Student: The target is an Amphi-Trp domain-containing protein from Pseudonocardiaceae.

Target sequence: MTEQEFTELVHEVAHEEAPRLFAIVEEYGERESVRVAGYGVAFEDRAEVSGVEGGFRLSSRSPETARALFELSSRSAGTRRAHLVWLDR

Starting minibinder: HNYRVRVGEARMRVSIERRGNRLRIVVRAVKQVGDDILRVVIDMRVVFAPDGGDPEIDVHVIFESDGDNEDELEELAVDAFRVVLDVLHVYSQ

Predicted structure:
């Protein structure tokens, strides 16, 4: 196997195994403004999310659980709801 | 520091460990729904900044029950996380 063939294999494996990318977007007021609260990757049986402001990370079973927990953690700051947005397009 | 609390029909054990600028909060929540026992563990680890800046926070949510009760498991996780946030608020003062 040549170096180039191996490099192509590395890229192919990475693309075939890639998890789905998503964002958690928090809505303030009733459809007044939004802000991205975090970005995450969804594996088959877990989700890993990083908050965009500060050192907040969350590991959960699903992206929906992550969305719900982000929503709860920001309620006191005025978040009306949090939205799960898939970015793998 | 350990204690127990009831949230609705859920029973929760809260474990808190503080060492210097590190805080660990673990909530183990249990709820019975019909014949099923739902179990969720939330493990939060906090490292406070020495200069008073933003802390580093890692949260792990662990479901120990099957998928037949997905909505109930998520609700239990939300309830447990609310307890975690209350504790964090106390220790962040």
């Amino acid at each position: 196997m040549t170096e180039q063939e191996f490099t192509e294999l590395v890229h192919e494996v990475a693309h075939e195994e890639a998890p789905r990318l998503f964002a958690i977007v928090e809505e303030y007021g009733e459809r007044e403004s939004v802000r991205v609260a975090g970005y995450g990757v969804a594996f088959e049986d877990r989700a890993e999310v990083s908050g965009v402001e500060g050192g907040f990370r969350l590991s959960s079973r699903s992206p929906e659980t992550a969305r719900a927990l982000f929503e709860l953690s920001s309620r006191s700051a005025g978040t009306r709801r949090a939205h799960l947005v898939w970015l793998d397009r | 520091h350990n204690y127990r609390v009831r949230v609705g029909e859920a029973r929760m054990r809260v474990s808190i460990e503080r060492r210097g600028n590190r805080l660990r909060i673990v909530v183990r929540a249990v709820k019975q729904v019909g014949d099923d026992i739902l179990r969720v563990v939330i493990d939060m680890r906090v490292v406070f900044a020495p200069d008073g800046g933003d802390p580093e926070i890692d949260v792990h949510v662990i479901f120990e029950s099957d998928g037949d009760n997905e909505d109930e498991l998520e609700e239990l996780a939300v309830d447990a996380f609310r307890v975690v946030l209350d504790v964090l608020h106390v220790y962040s003062q």

Every structure and binding outcome here is a computed prediction, and nothing is measured. What does the binder change R82M do?

Tutor: It makes no clear difference in silico. Arginine and methionine both rest against the target's L72 from the binder's helix, so a long side chain seems to serve with or without a charge. The starting design remains the baseline.

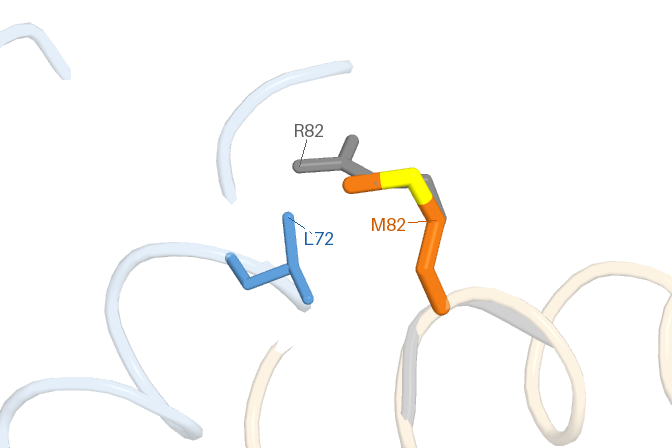
R82M beside the target's L72, with the old side chain in gray, the new one in orange and the target in blue. Each close-up shows one of several predicted models, with close polar atoms joined by dashes; the text goes by what most predictions agree on, which may be fewer bonds.

Student: What about S65T, in the binder's fifth strand?

Tutor: Predicted binding is about the same. The backbone of S65 forms a hydrogen bond with the target's R61, while threonine has no consistent target contact. That bond appears dispensable.

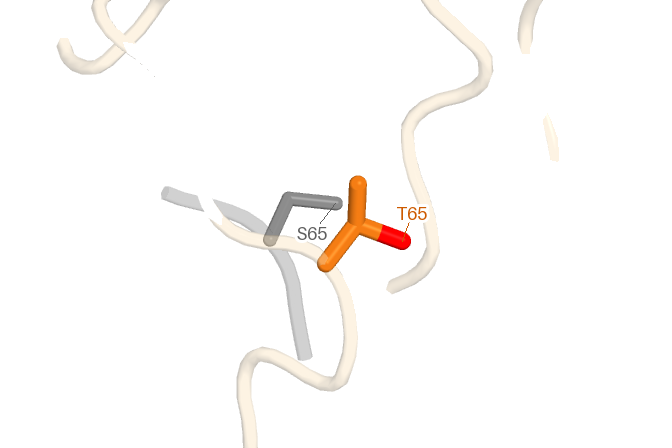
S65T, with no target residue near enough to draw.

Student: And F63E, in the same strand?

Tutor: This design outperforms the baseline in silico by a wide margin. Phenylalanine simply lies against the target's R61. Glutamate keeps that contact and adds hydrogen bonds to the target's R61 backbone and T65, while the binder's E74 gains contact with the target's A68. A carboxylate probably suits this polar junction of loop and helix better than a ring does. F63E is carried into the new baseline.

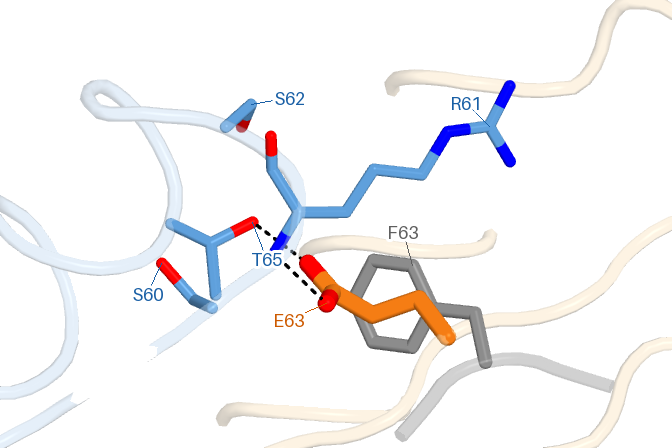
F63E among the target's S60, R61, S62 and T65.

Student: How does V78S fare on that baseline?

Tutor: It is computed to be neutral. From the binder's helix, valine and serine alike only graze the target's A68, L69 and L72, so there is probably little hydrophobic contact to lose. V78 stays.

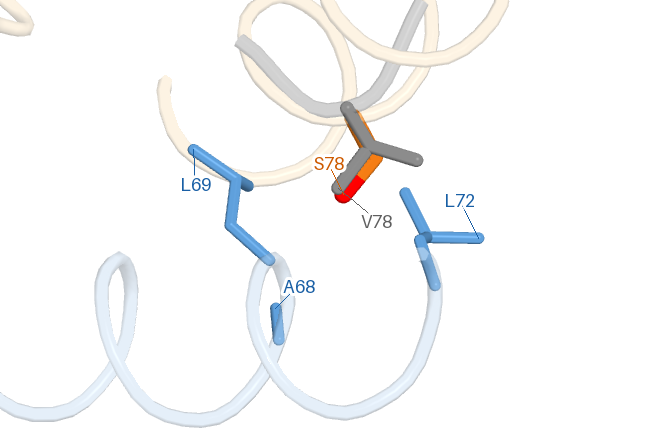
V78S near the target's A68, L69 and L72.

Student: What happens with V59Q?

Tutor: The design is predicted to bind far more weakly. Like valine, glutamine contacts the target's F56 and L58 and forms backbone hydrogen bonds with its R57 and S59, as paired strands do. The binder's D58 even gains contact with the target's R57. The contacts alone don't explain the drop, though a polar amide may be costly against those nonpolar side chains.

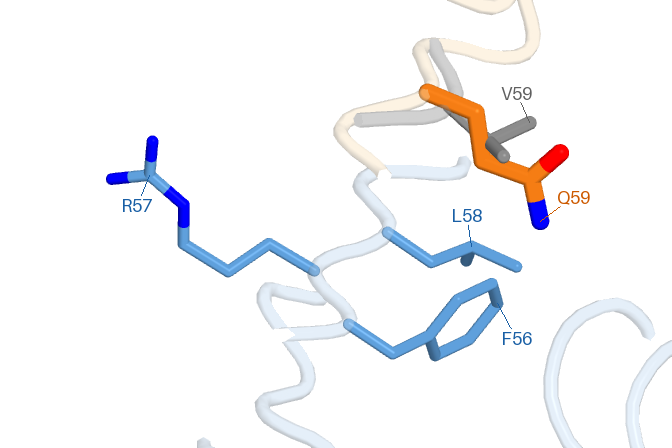
V59Q beside the target's F56, R57 and L58.

Student: And F81Y, in the helix?

Tutor: By the model, it is about as likely to bind. Either ring sits against the target's L69 and L72. The added hydroxyl forms a hydrogen bond with the target's S73, but the binder's L85 loses its contact with that serine, perhaps an even trade. F81 stays.

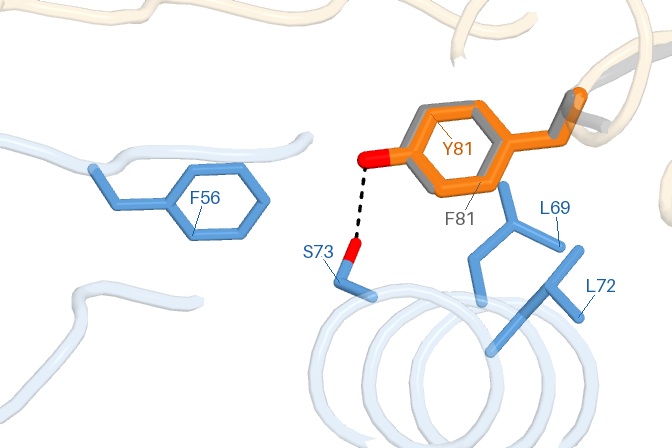
F81Y with the target's F56, L69, L72 and S73.

Student: What does E56Y do?

Tutor: It ties with the baseline in silico. Glutamate only brushes the target's G55, and tyrosine leans on it more fully, but the extra contact with this loop brings no evident benefit.

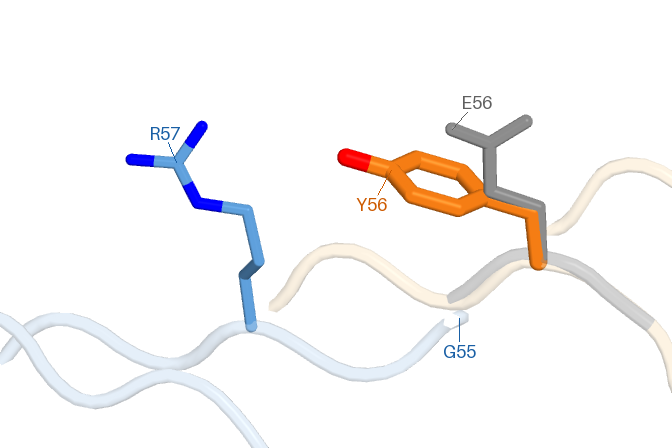
E56Y near the target's G55 and R57.

Student: How about V59Y?

Tutor: That change is computed to be strongly unfavorable. Valine fits against the target's F56 and L58, whereas with tyrosine the binder cannot be placed reliably. The ring may be too bulky for the strands to pair, but there are no trustworthy new contacts to confirm it.

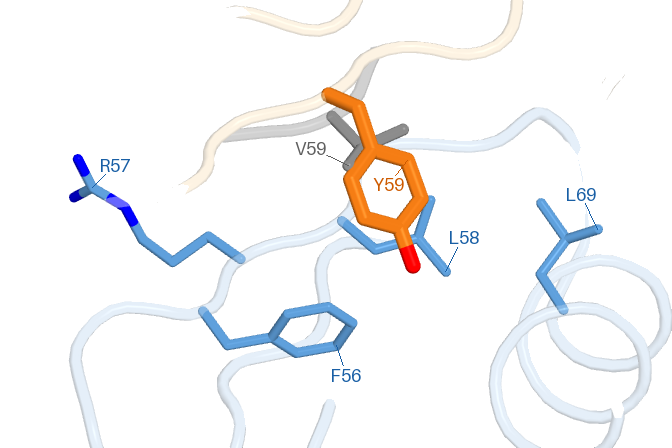
V59Y with the target's F56, R57, L58 and L69.

Student: And D58A?

Tutor: Predicted binding hardly moves. Aspartate forms a salt bridge with the target's R57, which alanine scarcely reaches. Charged groups must give up some water to pair, which may be why this bridge is worth so little. The baseline keeps D58.

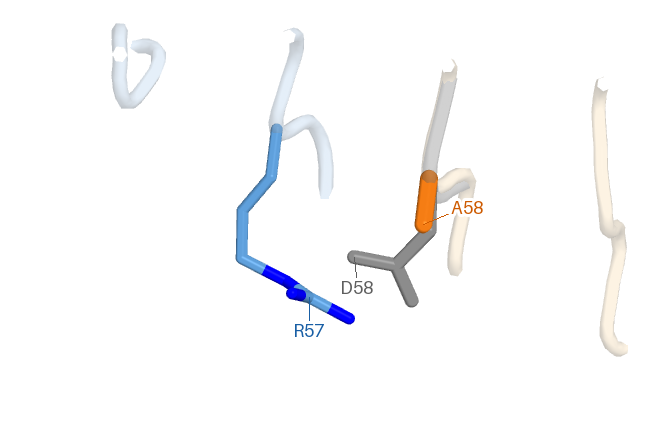
D58A beside the target's R57.

Student: What comes of E63Y?

Tutor: It underperforms badly in silico. Tyrosine still touches the target's R61 and bonds to its T65, but the hydrogen bond to the R61 backbone is gone. Elsewhere, the binder's H60 gains contact with the target's S59, and the binder's E74 loses the target's A68. Both rings tried here lack that backbone bond, which suggests it is part of glutamate's advantage.

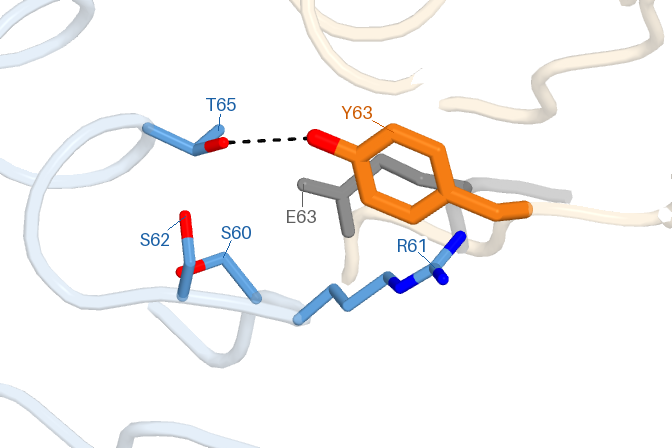
E63Y among the target's S60, R61, S62 and T65.

Student: What about N2S, in the binder's first strand?

Tutor: The model finds no real difference. Neither asparagine nor serine keeps in touch with the target, so the change appears to lie outside the interface.

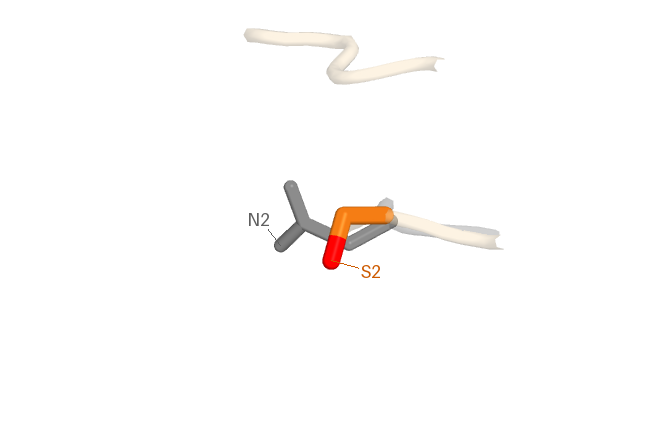
N2S, with no target residue close enough to show.

Student: And E63G?

Tutor: This design is predicted to bind more weakly. Glycine's own backbone forms a hydrogen bond with the target's R61, but glutamate's side-chain contacts with the target's R61 and T65 vanish, and the binder's E74 again loses the target's A68. The penalty is smaller than tyrosine's, so an ill-suited ring may cost more than an empty space.

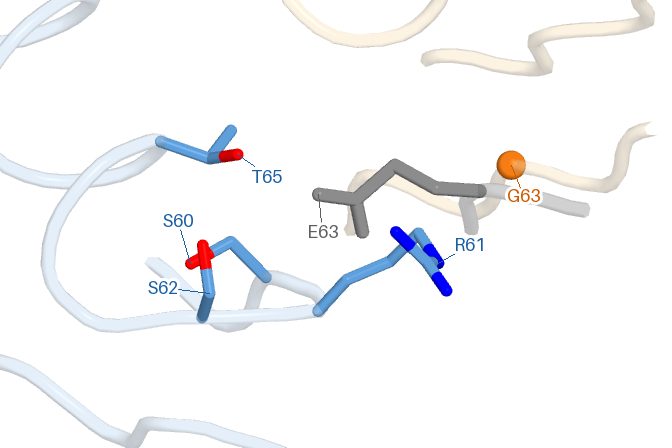
E63G with the target's S60, R61, S62 and T65.

Student: How does V59T do?

Tutor: It is less likely to bind, by the model. Threonine preserves the backbone bonds to the target's R57 and S59 and the contact with its L58, but loses the one with its F56. Since threonine is roughly valine with a hydroxyl in place of a methyl, this suggests that nonpolar character matters here as well as size.

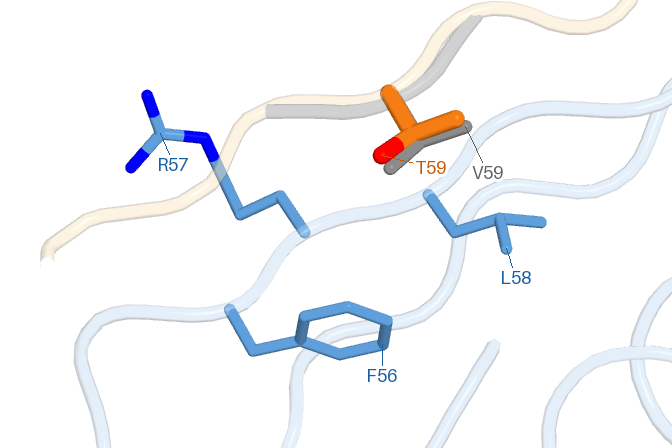
V59T beside the target's F56, R57 and L58.

Student: What does E56L give?

Tutor: The computed result is a draw. Leucine skims the target's G55 just as glutamate does. With acidic, aromatic and aliphatic residues faring alike, this position looks tolerant, and E56 stays.

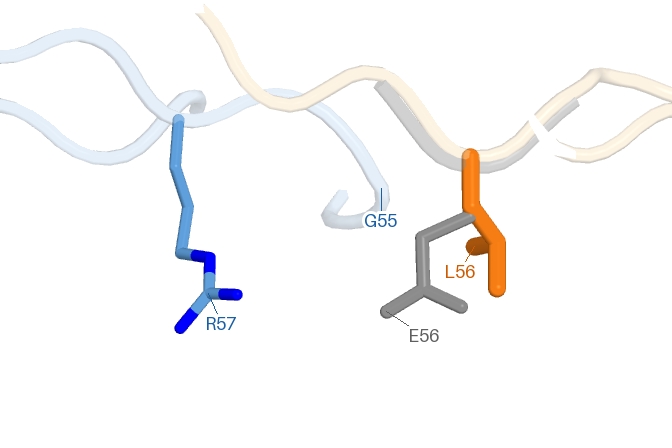
E56L near the target's G55 and R57.

Student: And L73E, in the helix?

Tutor: It matches the baseline in silico. Leucine hardly meets the target's R61, while glutamate forms a salt bridge with it. Meanwhile the binder's E63 loses its hydrogen bond to the target's T65. The two effects may cancel, or both may be small, and the change is not kept.

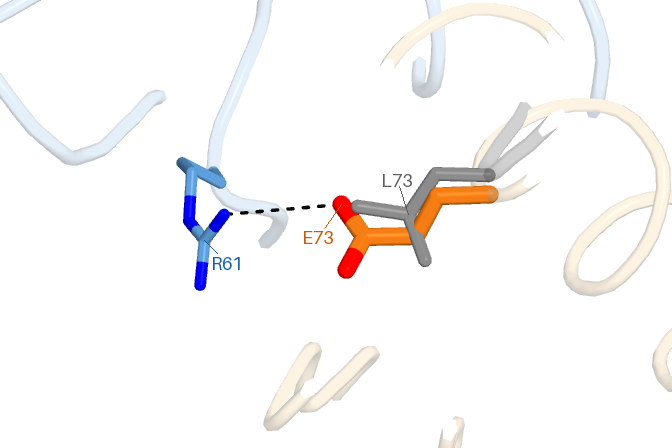
L73E beside the target's R61.

Student: What about V59W?

Tutor: The design is far less likely to bind, by the model. Valine's strand pairing and contacts with the target's F56 and L58 give way to an uncertain placement of the binder. As with tyrosine, crowding is a plausible cause.

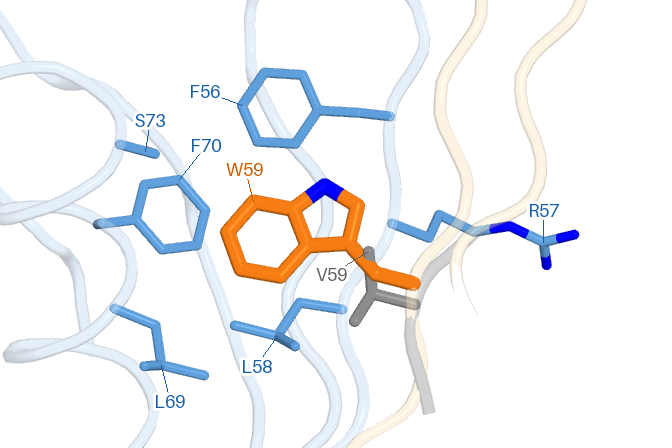
V59W with the target's F56, R57, L58, L69, F70 and S73.

Student: How does I57V turn out?

Tutor: Predicted binding holds steady. Valine retains isoleucine's backbone hydrogen bonds with the target's G55 and R57 and still lies against its F56. Both residues are branched, nonpolar and comfortable in strands, so the extra carbon seems unnecessary. I57 stays.

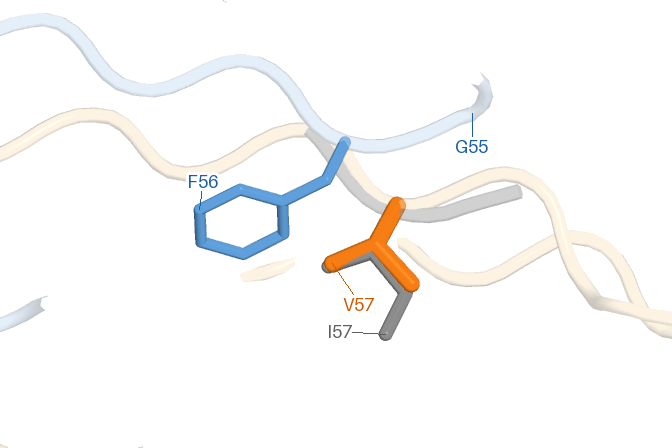
I57V beside the target's G55 and F56.

Student: And V59H?

Tutor: It underperforms by a large margin in silico. No dependable arrangement emerges to compare with valine's fit against the target's F56 and L58. Histidine is both larger and more polar, so it may combine the drawbacks suggested by the other replacements here.

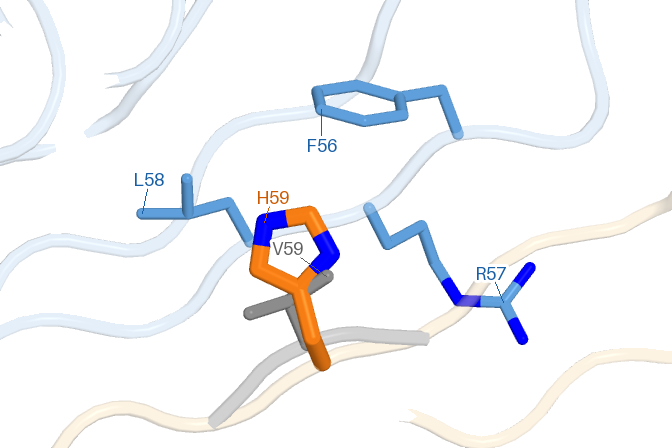
V59H with the target's F56, R57 and L58.

Student: What does E74L do?

Tutor: This design is predicted to bind more tightly. Glutamate forms a salt bridge with the target's R67 and touches its A68. Leucine gives up the bridge and settles against E64, T65 and A68 on the target's helix, while the binder's E63 gains a hydrogen bond to the backbone of the target's S62. Broader nonpolar contact probably outweighs the lost bridge, and removing a negative charge near the target's E64 may help. E74L joins the baseline.

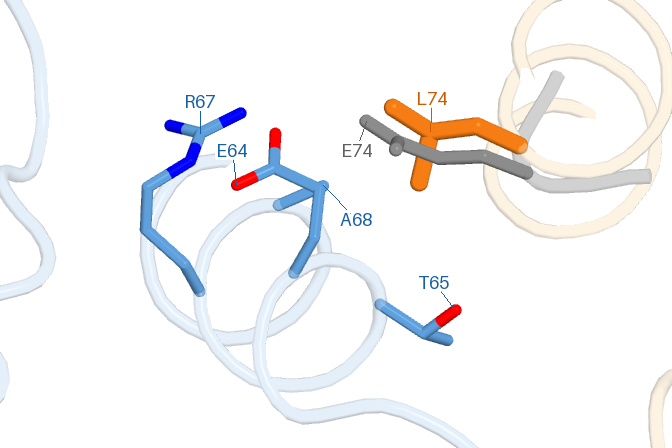
E74L among the target's E64, T65, R67 and A68.

Student: Which design is best overall?

Tutor: The one carrying F63E and E74L, which far outperforms the starting design in silico and has a confidently predicted interface.

Its sequence is: HNYRVRVGEARMRVSIERRGNRLRIVVRAVKQVGDDILRVVIDMRVVFAPDGGDPEIDVHVIEESDGDNEDELLELAVDAFRVVLDVLHVYSQ

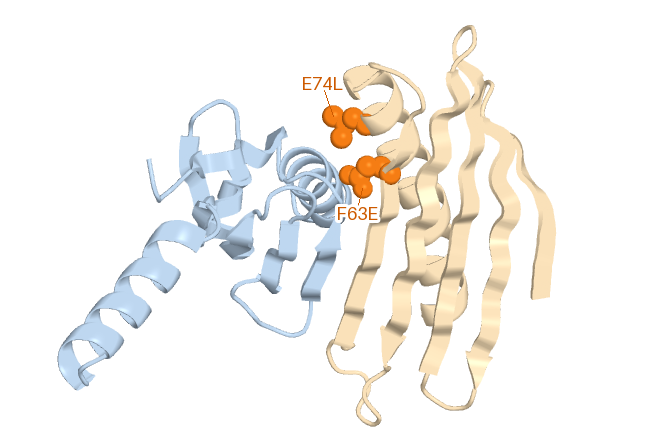
The whole complex, with the target in pale blue, the binder in pale orange and the side chains from F63E and E74L as orange spheres.

Student: So what does this target want from a binder?

Tutor: The predictions favor a strand that pairs with the target's backbone from G55 to S59, through binder positions 57, 59 and 61. Position 59 is best as a small nonpolar residue against the target's F56 and L58: valine beats every alternative tried, while position 57 accepts isoleucine or valine. At binder position 63 they favor glutamate, bonding to the backbone of the target's loop, and at 74 leucine, lying against the target's helix. Phenylalanine or tyrosine at binder position 81 covers the target's L69 and L72.

They disfavor polar or bulky side chains at 59, and aromatic rings or glycine at 63. Salt bridges bring no clear predicted gain in these designs, so the priorities appear to be a close nonpolar fit and well-placed hydrogen bonds to the target's backbone.